# A minibinder against a NUDIX hydrolase, one substitution at a time

The surface this binder covers runs from an exposed strand edge, across loops bearing aromatic and lysine side chains, to a helix that mixes acidic and nonpolar residues. It belongs to a NUDIX family hydrolase from the Terrabacteria group. The binder has 67 residues, arranged as three helices and a short strand.

Target sequence: MEENMEIFKNKLIVHGLIIIDEKYIVIKRSAIKRGKPNVFPKYWDIPGGSVEDYETPVEALVREIKEEVGLDVNIKQIIHEDSNYDKSKNIMFTRLVYKCSLKETGCLPIIKLDPEEHTEYRLISSLEDLNTEKIVPFLADILLDKQ

Starting binder sequence: DEEEEAKSKELQRKAIRSLRLLRRGPKASIAELKEVLATVDEMEEHHGIIDMGFYFRAKRLLAKARQ

Co-folded model of the target and the binder:
Amino acid sequence: MEENMEIFKNKLIVHGLIIIDEKYIVIKRSAIKRGKPNVFPKYWDIPGGSVEDYETPVEALVREIKEEVGLDVNIKQIIHEDSNYDKSKNIMFTRLVYKCSLKETGCLPIIKLDPEEHTEYRLISSLEDLNTEKIVPFLADILLDKQ
Amino acid sequence: DEEEEAKSKELQRKAIRSLRLLRRGPKASIAELKEVLATVDEMEEHHGIIDMGFYFRAKRLLAKARQ
Repeated sequence: MEENMEIFKNKLIVHGLIIIDEKYIVIKRSAIKRGKPNVFPKYWDIPGGSVEDYETPVEALVREIKEEVGLDVNIKQIIHEDSNYDKSKNIMFTRLVYKCSLKETGCLPIIKLDPEEHTEYRLISSLEDLNTEKIVPFLADILLDKQ
Repeated sequence: DEEEEAKSKELQRKAIRSLRLLRRGPKASIAELKEVLATVDEMEEHHGIIDMGFYFRAKRLLAKARQ
């Protein structure tokens, strides 16, 4: 009987660092997602998700930001890349992080979260604004650097 | 659970420390770089994911330090 091993895969994920008046939108991951423990539960994150078949990375990011925080954005340059390997799934996830800005300026944005995915949002200026809280490592890396 | 929360917060502090150690580059000691690799192992054990950025940066610096 053949070994039941997953075939190695590479997948792209995208995230957006949305900048408003020199602050960044961060969102807190739920502890439970669809009745199951979430990955990185209660960690501070930024909007993003998988690039689906027949999407470009930019298309995926516009979609994910609209879905997760309800905002319309312009996608600017890539500011960070990293990879994480999930041994149980045999998937290498490569992340592209883009700088983003709001399409509509001059008024306060209305942030709408899906509580199944994220329970809080915050506008922060630096890593120190989340000093004692859990933050996904790639975001911490970005905030420690001047990208 | 209070114990799980304390563990995940401790791992978070180690992750931040690892990022700072990696930024020291050649100034990071061999012991400090091994500490980063141990944190990678703990993160894998806790989250099921290997942080390839921590791993790759630490391994590269460690190889240079041993030259």

All structures and binding effects described here are computed, and none has been measured. Each candidate makes one substitution in the working design, meaning the best binder so far.

## 1. R23M

Judge the R23M candidate: does predicted binding to the target drop?

Result: Yes, it drops steeply. The binder's Arg23, on the first helix, forms salt bridges with the target's Asp141 and Asp145, hydrogen-bonds to the Asp141 backbone and rests against Leu144. Methionine is long but uncharged, so it probably leaves this acidic patch without a partner. The candidate cannot be placed reliably on the target, which leaves its own contacts unknown. The starting binder remains the working design.

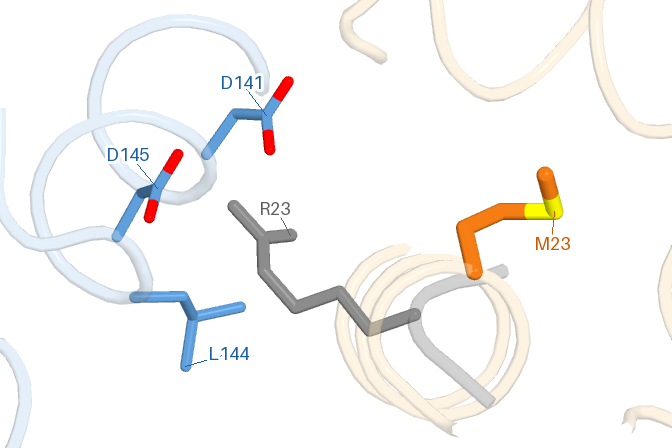
R23M is laid onto the earlier design's pose, with the old side chain in gray, the new one in orange and the target's Asp141, Leu144 and Asp145 in blue. Only one of the repeated predictions is pictured each time, with dashes for its possible hydrogen bonds; the text counts only contacts that most of the models share.

## 2. F54I

Would the F54I candidate bind the target more weakly than the working design, or more strongly?

Result: Much more strongly, the prediction says. Phe54, on the binder's third helix, only grazes the target's Pro137, and the smaller, branched isoleucine makes no lasting contact with the target. Elsewhere, the binder's Lys9 gains a hydrogen bond to the backbone of the target's Thr132. The contacts at position 54 do not explain so large a gain, though a change in the binder's own packing is one possibility. F54I is carried forward.

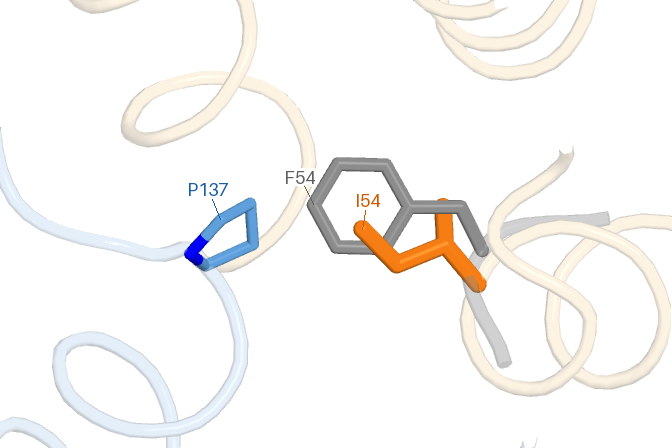
F54I is shown with the target's Pro137.

## 3. S8Y

What does S8Y do to the modelled strength of the complex?

Result: It weakens it greatly. Ser8, on the binder's first helix, hydrogen-bonds to the target's Lys134. Tyrosine trades that bond for packing against the target's Pro41, Tyr43 and Lys134, while the binder's neighboring Lys9 loses touch with Thr132 and Lys134. The ring may be too bulky to let the helix sit properly, even though it reaches more of the target. Ser8 stays.

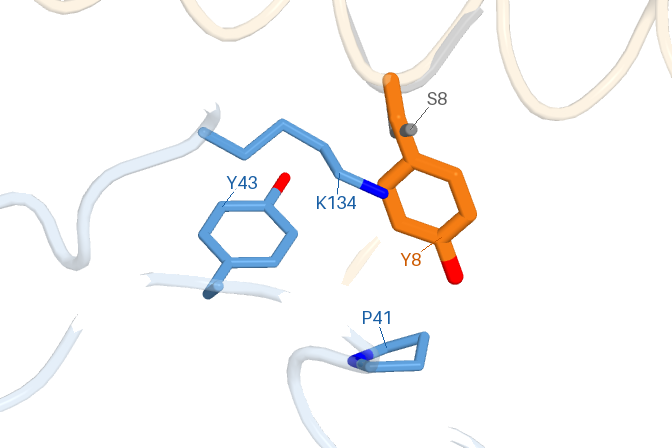
S8Y appears beside the target's Pro41, Tyr43 and Lys134.

## 4. R23N

Consider the R23N candidate: is binding expected to fall?

Result: Yes, it is expected to fall. At binder position 23, asparagine only brushes the target's Asp141 and Leu144, and the salt bridges to Asp141 and Asp145 disappear, along with the hydrogen bond to the backbone. Polarity alone seems insufficient here, since this short, neutral amide has neither the reach nor the charge of arginine. The working design keeps Arg23.

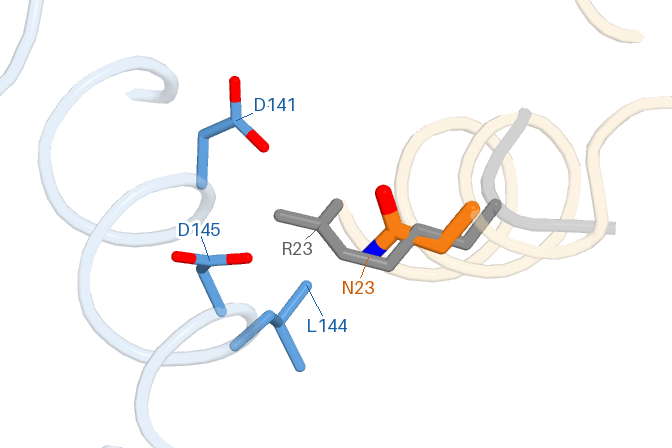
R23N is drawn with the target's Asp141, Leu144 and Asp145.

## 5. I50Y

Would I50Y make for weaker or stronger binding than the working design has?

Result: Probably neither, as the two are predicted to be roughly equal. Ile50 lies in the binder's short strand, where it forms a backbone-to-backbone hydrogen bond with the target's Tyr85 and packs against that residue. Tyrosine does the same. Strand pairing uses main-chain atoms, which may be why the larger side chain makes little difference. Ile50 is retained.

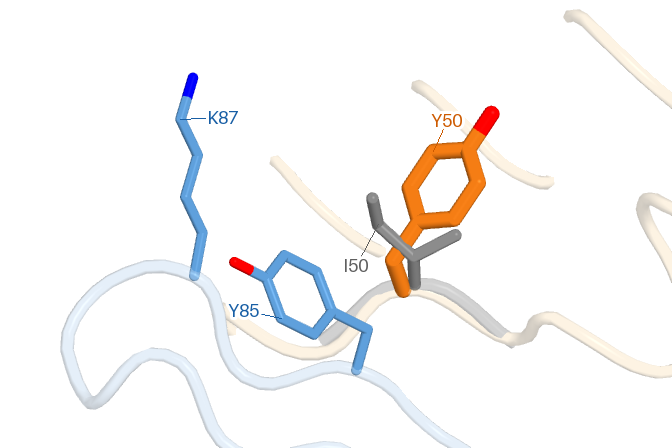
I50Y is shown near the target's Tyr85 and Lys87.

## 6. S8K

What is S8K predicted to do to the strength of the complex?

Result: Weaken it severely. The substitution removes the binder hydroxyl that hydrogen-bonds to the target's Lys134, and no dependable bound arrangement emerges to show what replaces it. A positive charge beside Lys134 could be repelled. Since neutral tyrosine also fares badly, the simpler inference is that this position needs a small hydrogen-bonding side chain. The substitution is set aside.

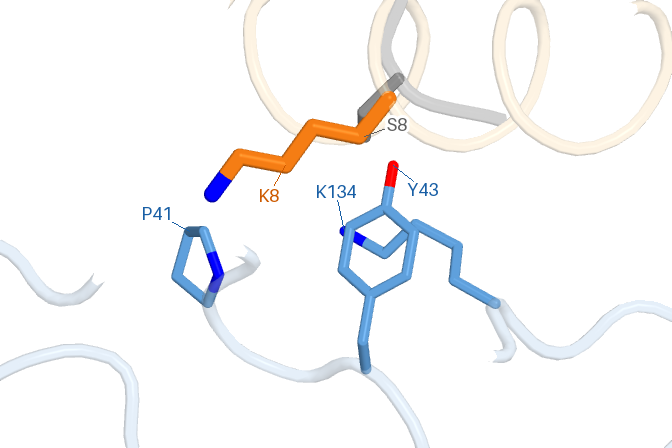
S8K is laid onto the earlier design's pose, beside the target's Pro41, Tyr43 and Lys134.

## 7. R20H

Judge the R20H candidate: does computed binding decline?

Result: No, it holds steady. Arg20, on the binder's first helix, leans on the target's Leu144, which histidine scarcely reaches. The hydrogen bond from the binder's Lys9 to the target's Thr132 also goes. Neither contact appears essential, so that bond alone is unlikely to account for the gain from F54I. The working design is unchanged.

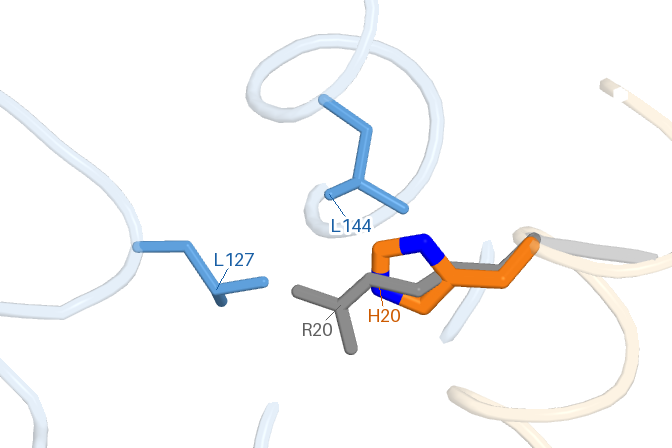
R20H appears with the target's Leu127 and Leu144.

## 8. I49V

Would the I49V candidate hold the target less tightly than the working design, or more?

Result: About as tightly, by prediction. Ile49, in the binder's strand, sits against the target's Asn84 and Asp86. Valine keeps those contacts and also touches Tyr85. Both side chains branch at the beta carbon, a shape that suits strands, and isoleucine's extra carbon seems dispensable. With no clear gain, Ile49 stays.

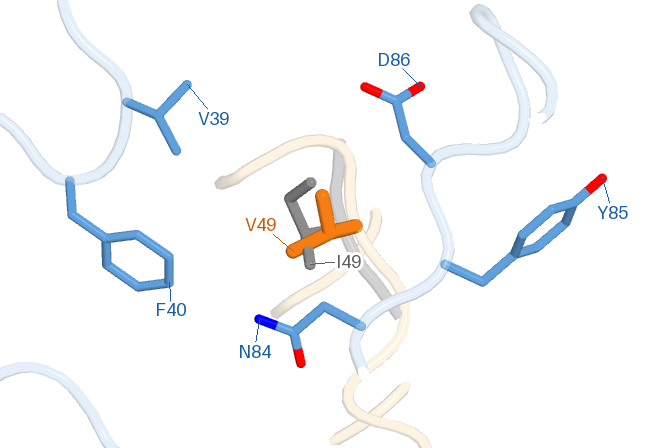
I49V is shown among the target's Val39, Phe40, Asn84, Tyr85 and Asp86.

## 9. I50F

How does I50F affect the computed strength of the complex?

Result: It has no notable effect. Phenylalanine in the binder's strand preserves the backbone hydrogen bond with the target's Tyr85 but gives up the packing against it. Together with I50Y, this suggests that main-chain pairing matters more at position 50 than side-chain contact does. The working design keeps isoleucine.

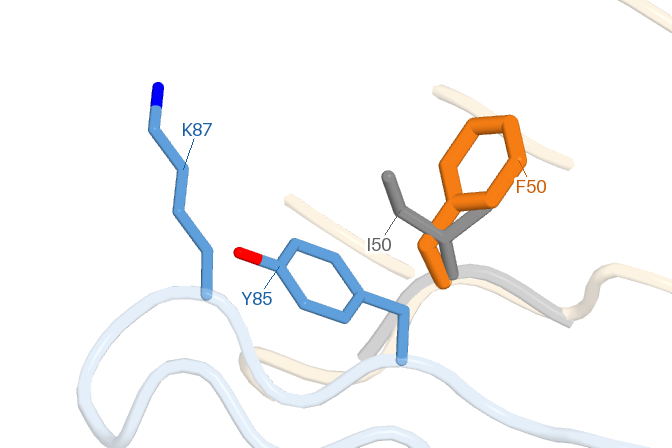
I50F is drawn beside the target's Tyr85 and Lys87.

## 10. Q12S

Take the Q12S candidate: does predicted binding drop?

Result: No, it climbs. Gln12, on the binder's first helix, lies against the target's Lys134 and Ile135 and hydrogen-bonds to the Ile135 backbone. Serine keeps that bond and the Lys134 contact, while its packing shifts from Ile135 to the target's Tyr43. The backbone of the binder's Ser8 gains a hydrogen bond to Tyr43, and the binder's Met43 moves from the target's Pro137 to its Phe40. A shorter side chain making the same bond may let the helix settle more snugly. Q12S joins F54I in the working design.

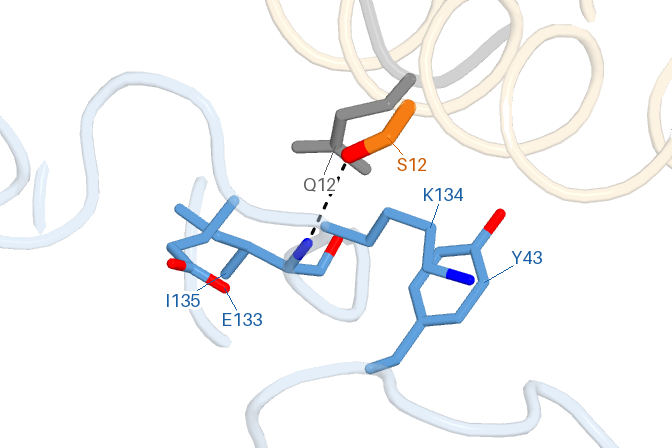
Q12S is shown with the target's Tyr43, Glu133, Lys134 and Ile135.

## 11. K9Q

Would the K9Q candidate be a weaker binder than the working design, or a stronger one?

Result: Most likely neither, since the modelled binding is similar. Lysine and glutamine at this site on the binder's first helix both rest against the target's Lys134, so the contact evidently does not need a charge. The binder's Arg20 picks up a salt bridge with the target's Glu128, without apparent benefit. Lys9 remains.

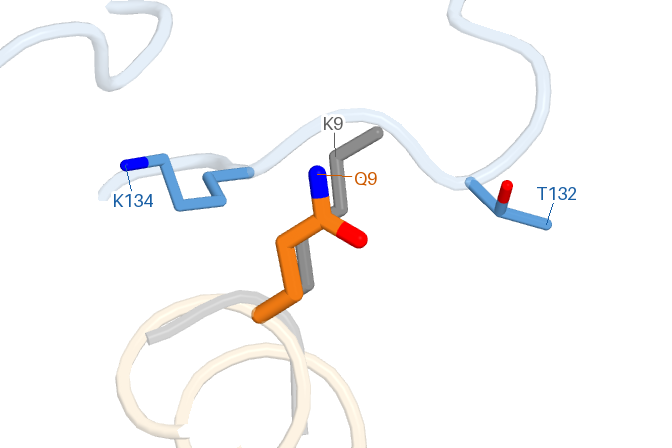
K9Q appears next to the target's Thr132 and Lys134.

## 12. R23K

What does R23K do to the expected strength of the complex?

Result: Nothing notable. Lysine at binder position 23 keeps the salt bridges to the target's Asp141 and Asp145 and the contact with Leu144, although the hydrogen bond to the Asp141 backbone is lost. Nearby, the binder's Leu19 exchanges contact with the target's Leu144 for Pro137. Set beside methionine and asparagine, this points to a positive charge on a long side chain as the feature that matters. Arg23 stays in place.

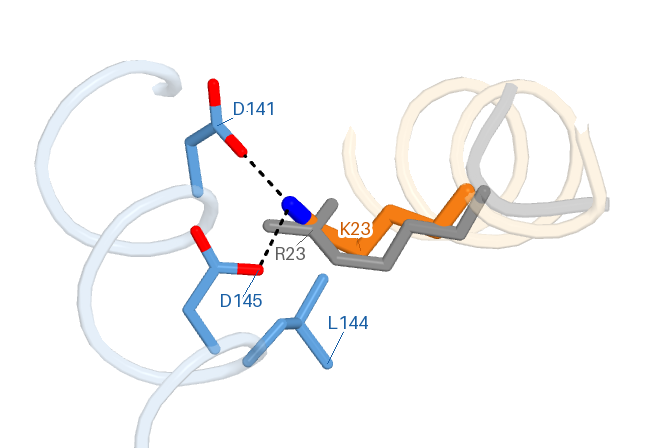
R23K is shown with the target's Asp141, Leu144 and Asp145.

## 13. R66K

Judge the R66K candidate: does modelled binding fall off?

Result: No, it stays level. Position 66 lies near the end of the binder's third helix, where neither arginine nor lysine makes a persistent contact with the target. A swap that preserves charge away from the interface would be expected to matter little. It is not carried forward.

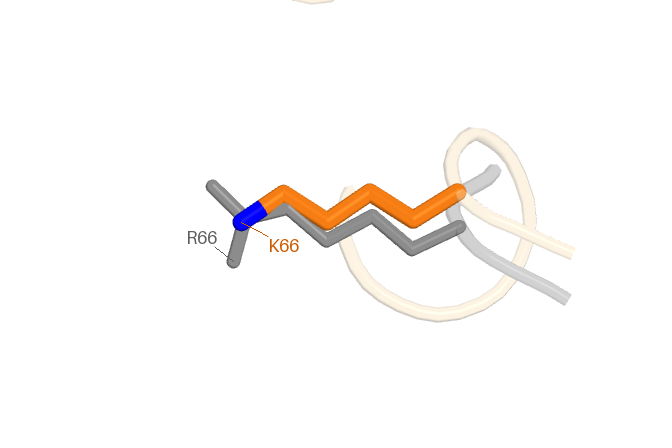
R66K is shown with no target residue close enough to be drawn.

## 14. L19K

Would L19K loosen or tighten binding relative to the working design?

Result: It is predicted to loosen it greatly. Leu19, on the binder's first helix, nestles against Ala140, Asp141 and Leu144 of the target. Lysine forms a salt bridge with Asp141 and touches Pro137, but leaves Ala140 and Leu144. Other binder contacts go too: Arg57 loses its salt bridge to the target's Asp141, Ser8 its backbone hydrogen bond to Tyr43, and Met52 its packing against Asn84. The new charge probably competes with Arg57 while spoiling a nonpolar fit that helps seat the whole binder. Leu19 is kept.

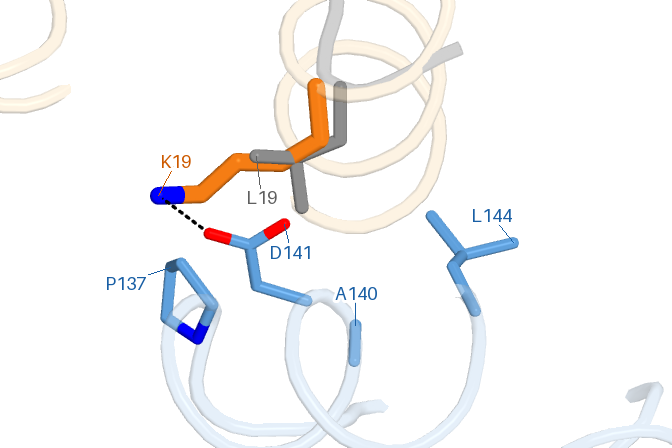
L19K is drawn with the target's Pro137, Ala140, Asp141 and Leu144.

## 15. H47F

What effect does H47F have on the predicted strength of the complex?

Result: Little to none. His47, on the binder's second helix, packs against the target's Phe40 and Tyr43 and hydrogen-bonds to the latter. Phenylalanine retains the packing but cannot make the bond. A ring against these aromatic residues may be enough, or better nonpolar contact may offset the loss. His47 stays.

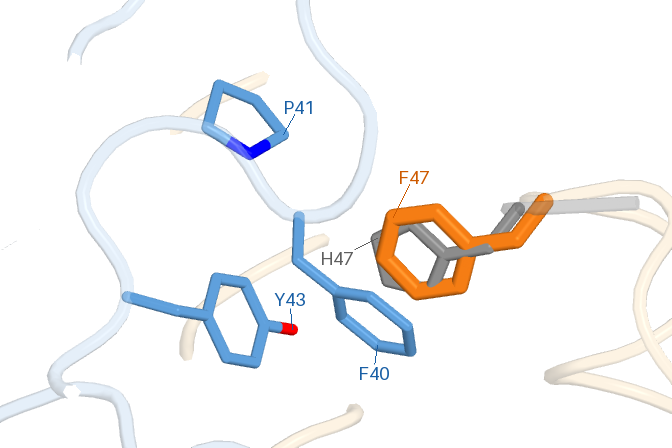
H47F appears beside the target's Phe40, Pro41 and Tyr43.

## 16. D51M

Consider the D51M candidate: does computed binding drop?

Result: No, it remains about the same. Asp51, in the binder's strand, has only glancing contact with the target's Ser83, Asn84 and Pro137. Methionine settles against Pro137, yet neither this nonpolar contact nor the removal of the charge shows up as a net benefit. The working design keeps Asp51.

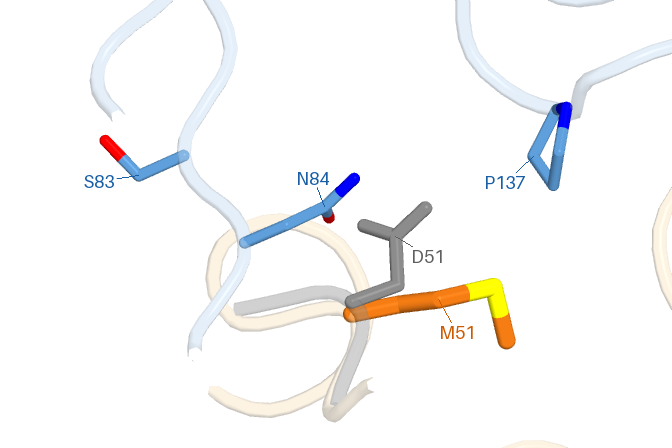
D51M is shown with the target's Ser83, Asn84 and Pro137.

## What this target wants from a binder

The best design overall is candidate 10, which carries F54I and Q12S. It is predicted to bind far better than the starting binder, and its interface is modelled with confidence.

Final binder sequence: DEEEEAKSKELSRKAIRSLRLLRRGPKASIAELKEVLATVDEMEEHHGIIDMGIYFRAKRLLAKARQ

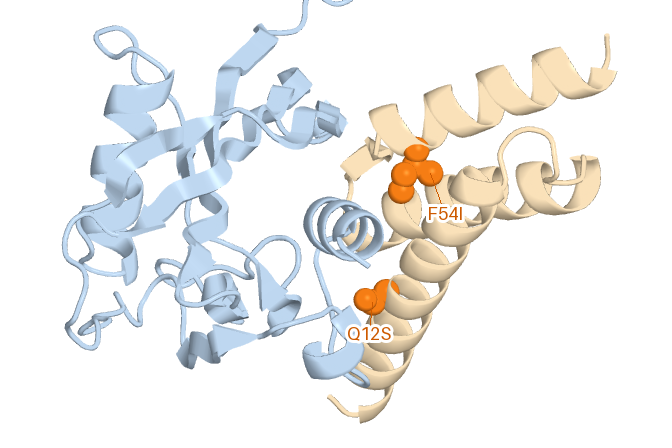
The whole final complex is shown with the target in pale blue, the binder in pale orange and the side chains changed by F54I and Q12S as orange spheres.

Along the binder's first helix, the predictions favor small hydrogen-bonding residues at positions 8 and 12, facing the target's Tyr43, Lys134 and Ile135. Farther along, they favor nonpolar leucine at 19, against the target's Ala140 and Leu144, and arginine or lysine at 23, reaching its Asp141 and Asp145. On the third helix they strongly prefer isoleucine to phenylalanine at 54, for reasons the contacts leave open.

The modelled interface also pairs the backbones of the binder's Gly48, Ile50 and Met52 with the target's Lys87, Tyr85 and Ser83. Salt bridges link the binder's Glu5, Glu44 and Arg57 to the target's Lys134, Lys87 and Asp141, though no candidate tests them directly. Binder positions 9, 20, 47, 49, 50, 51 and 66 tolerate the substitutions tried without clear gain.

The predictions argue against a bulky or positively charged side chain at binder position 8, lysine in place of leucine at 19, and loss of the positive charge at 23.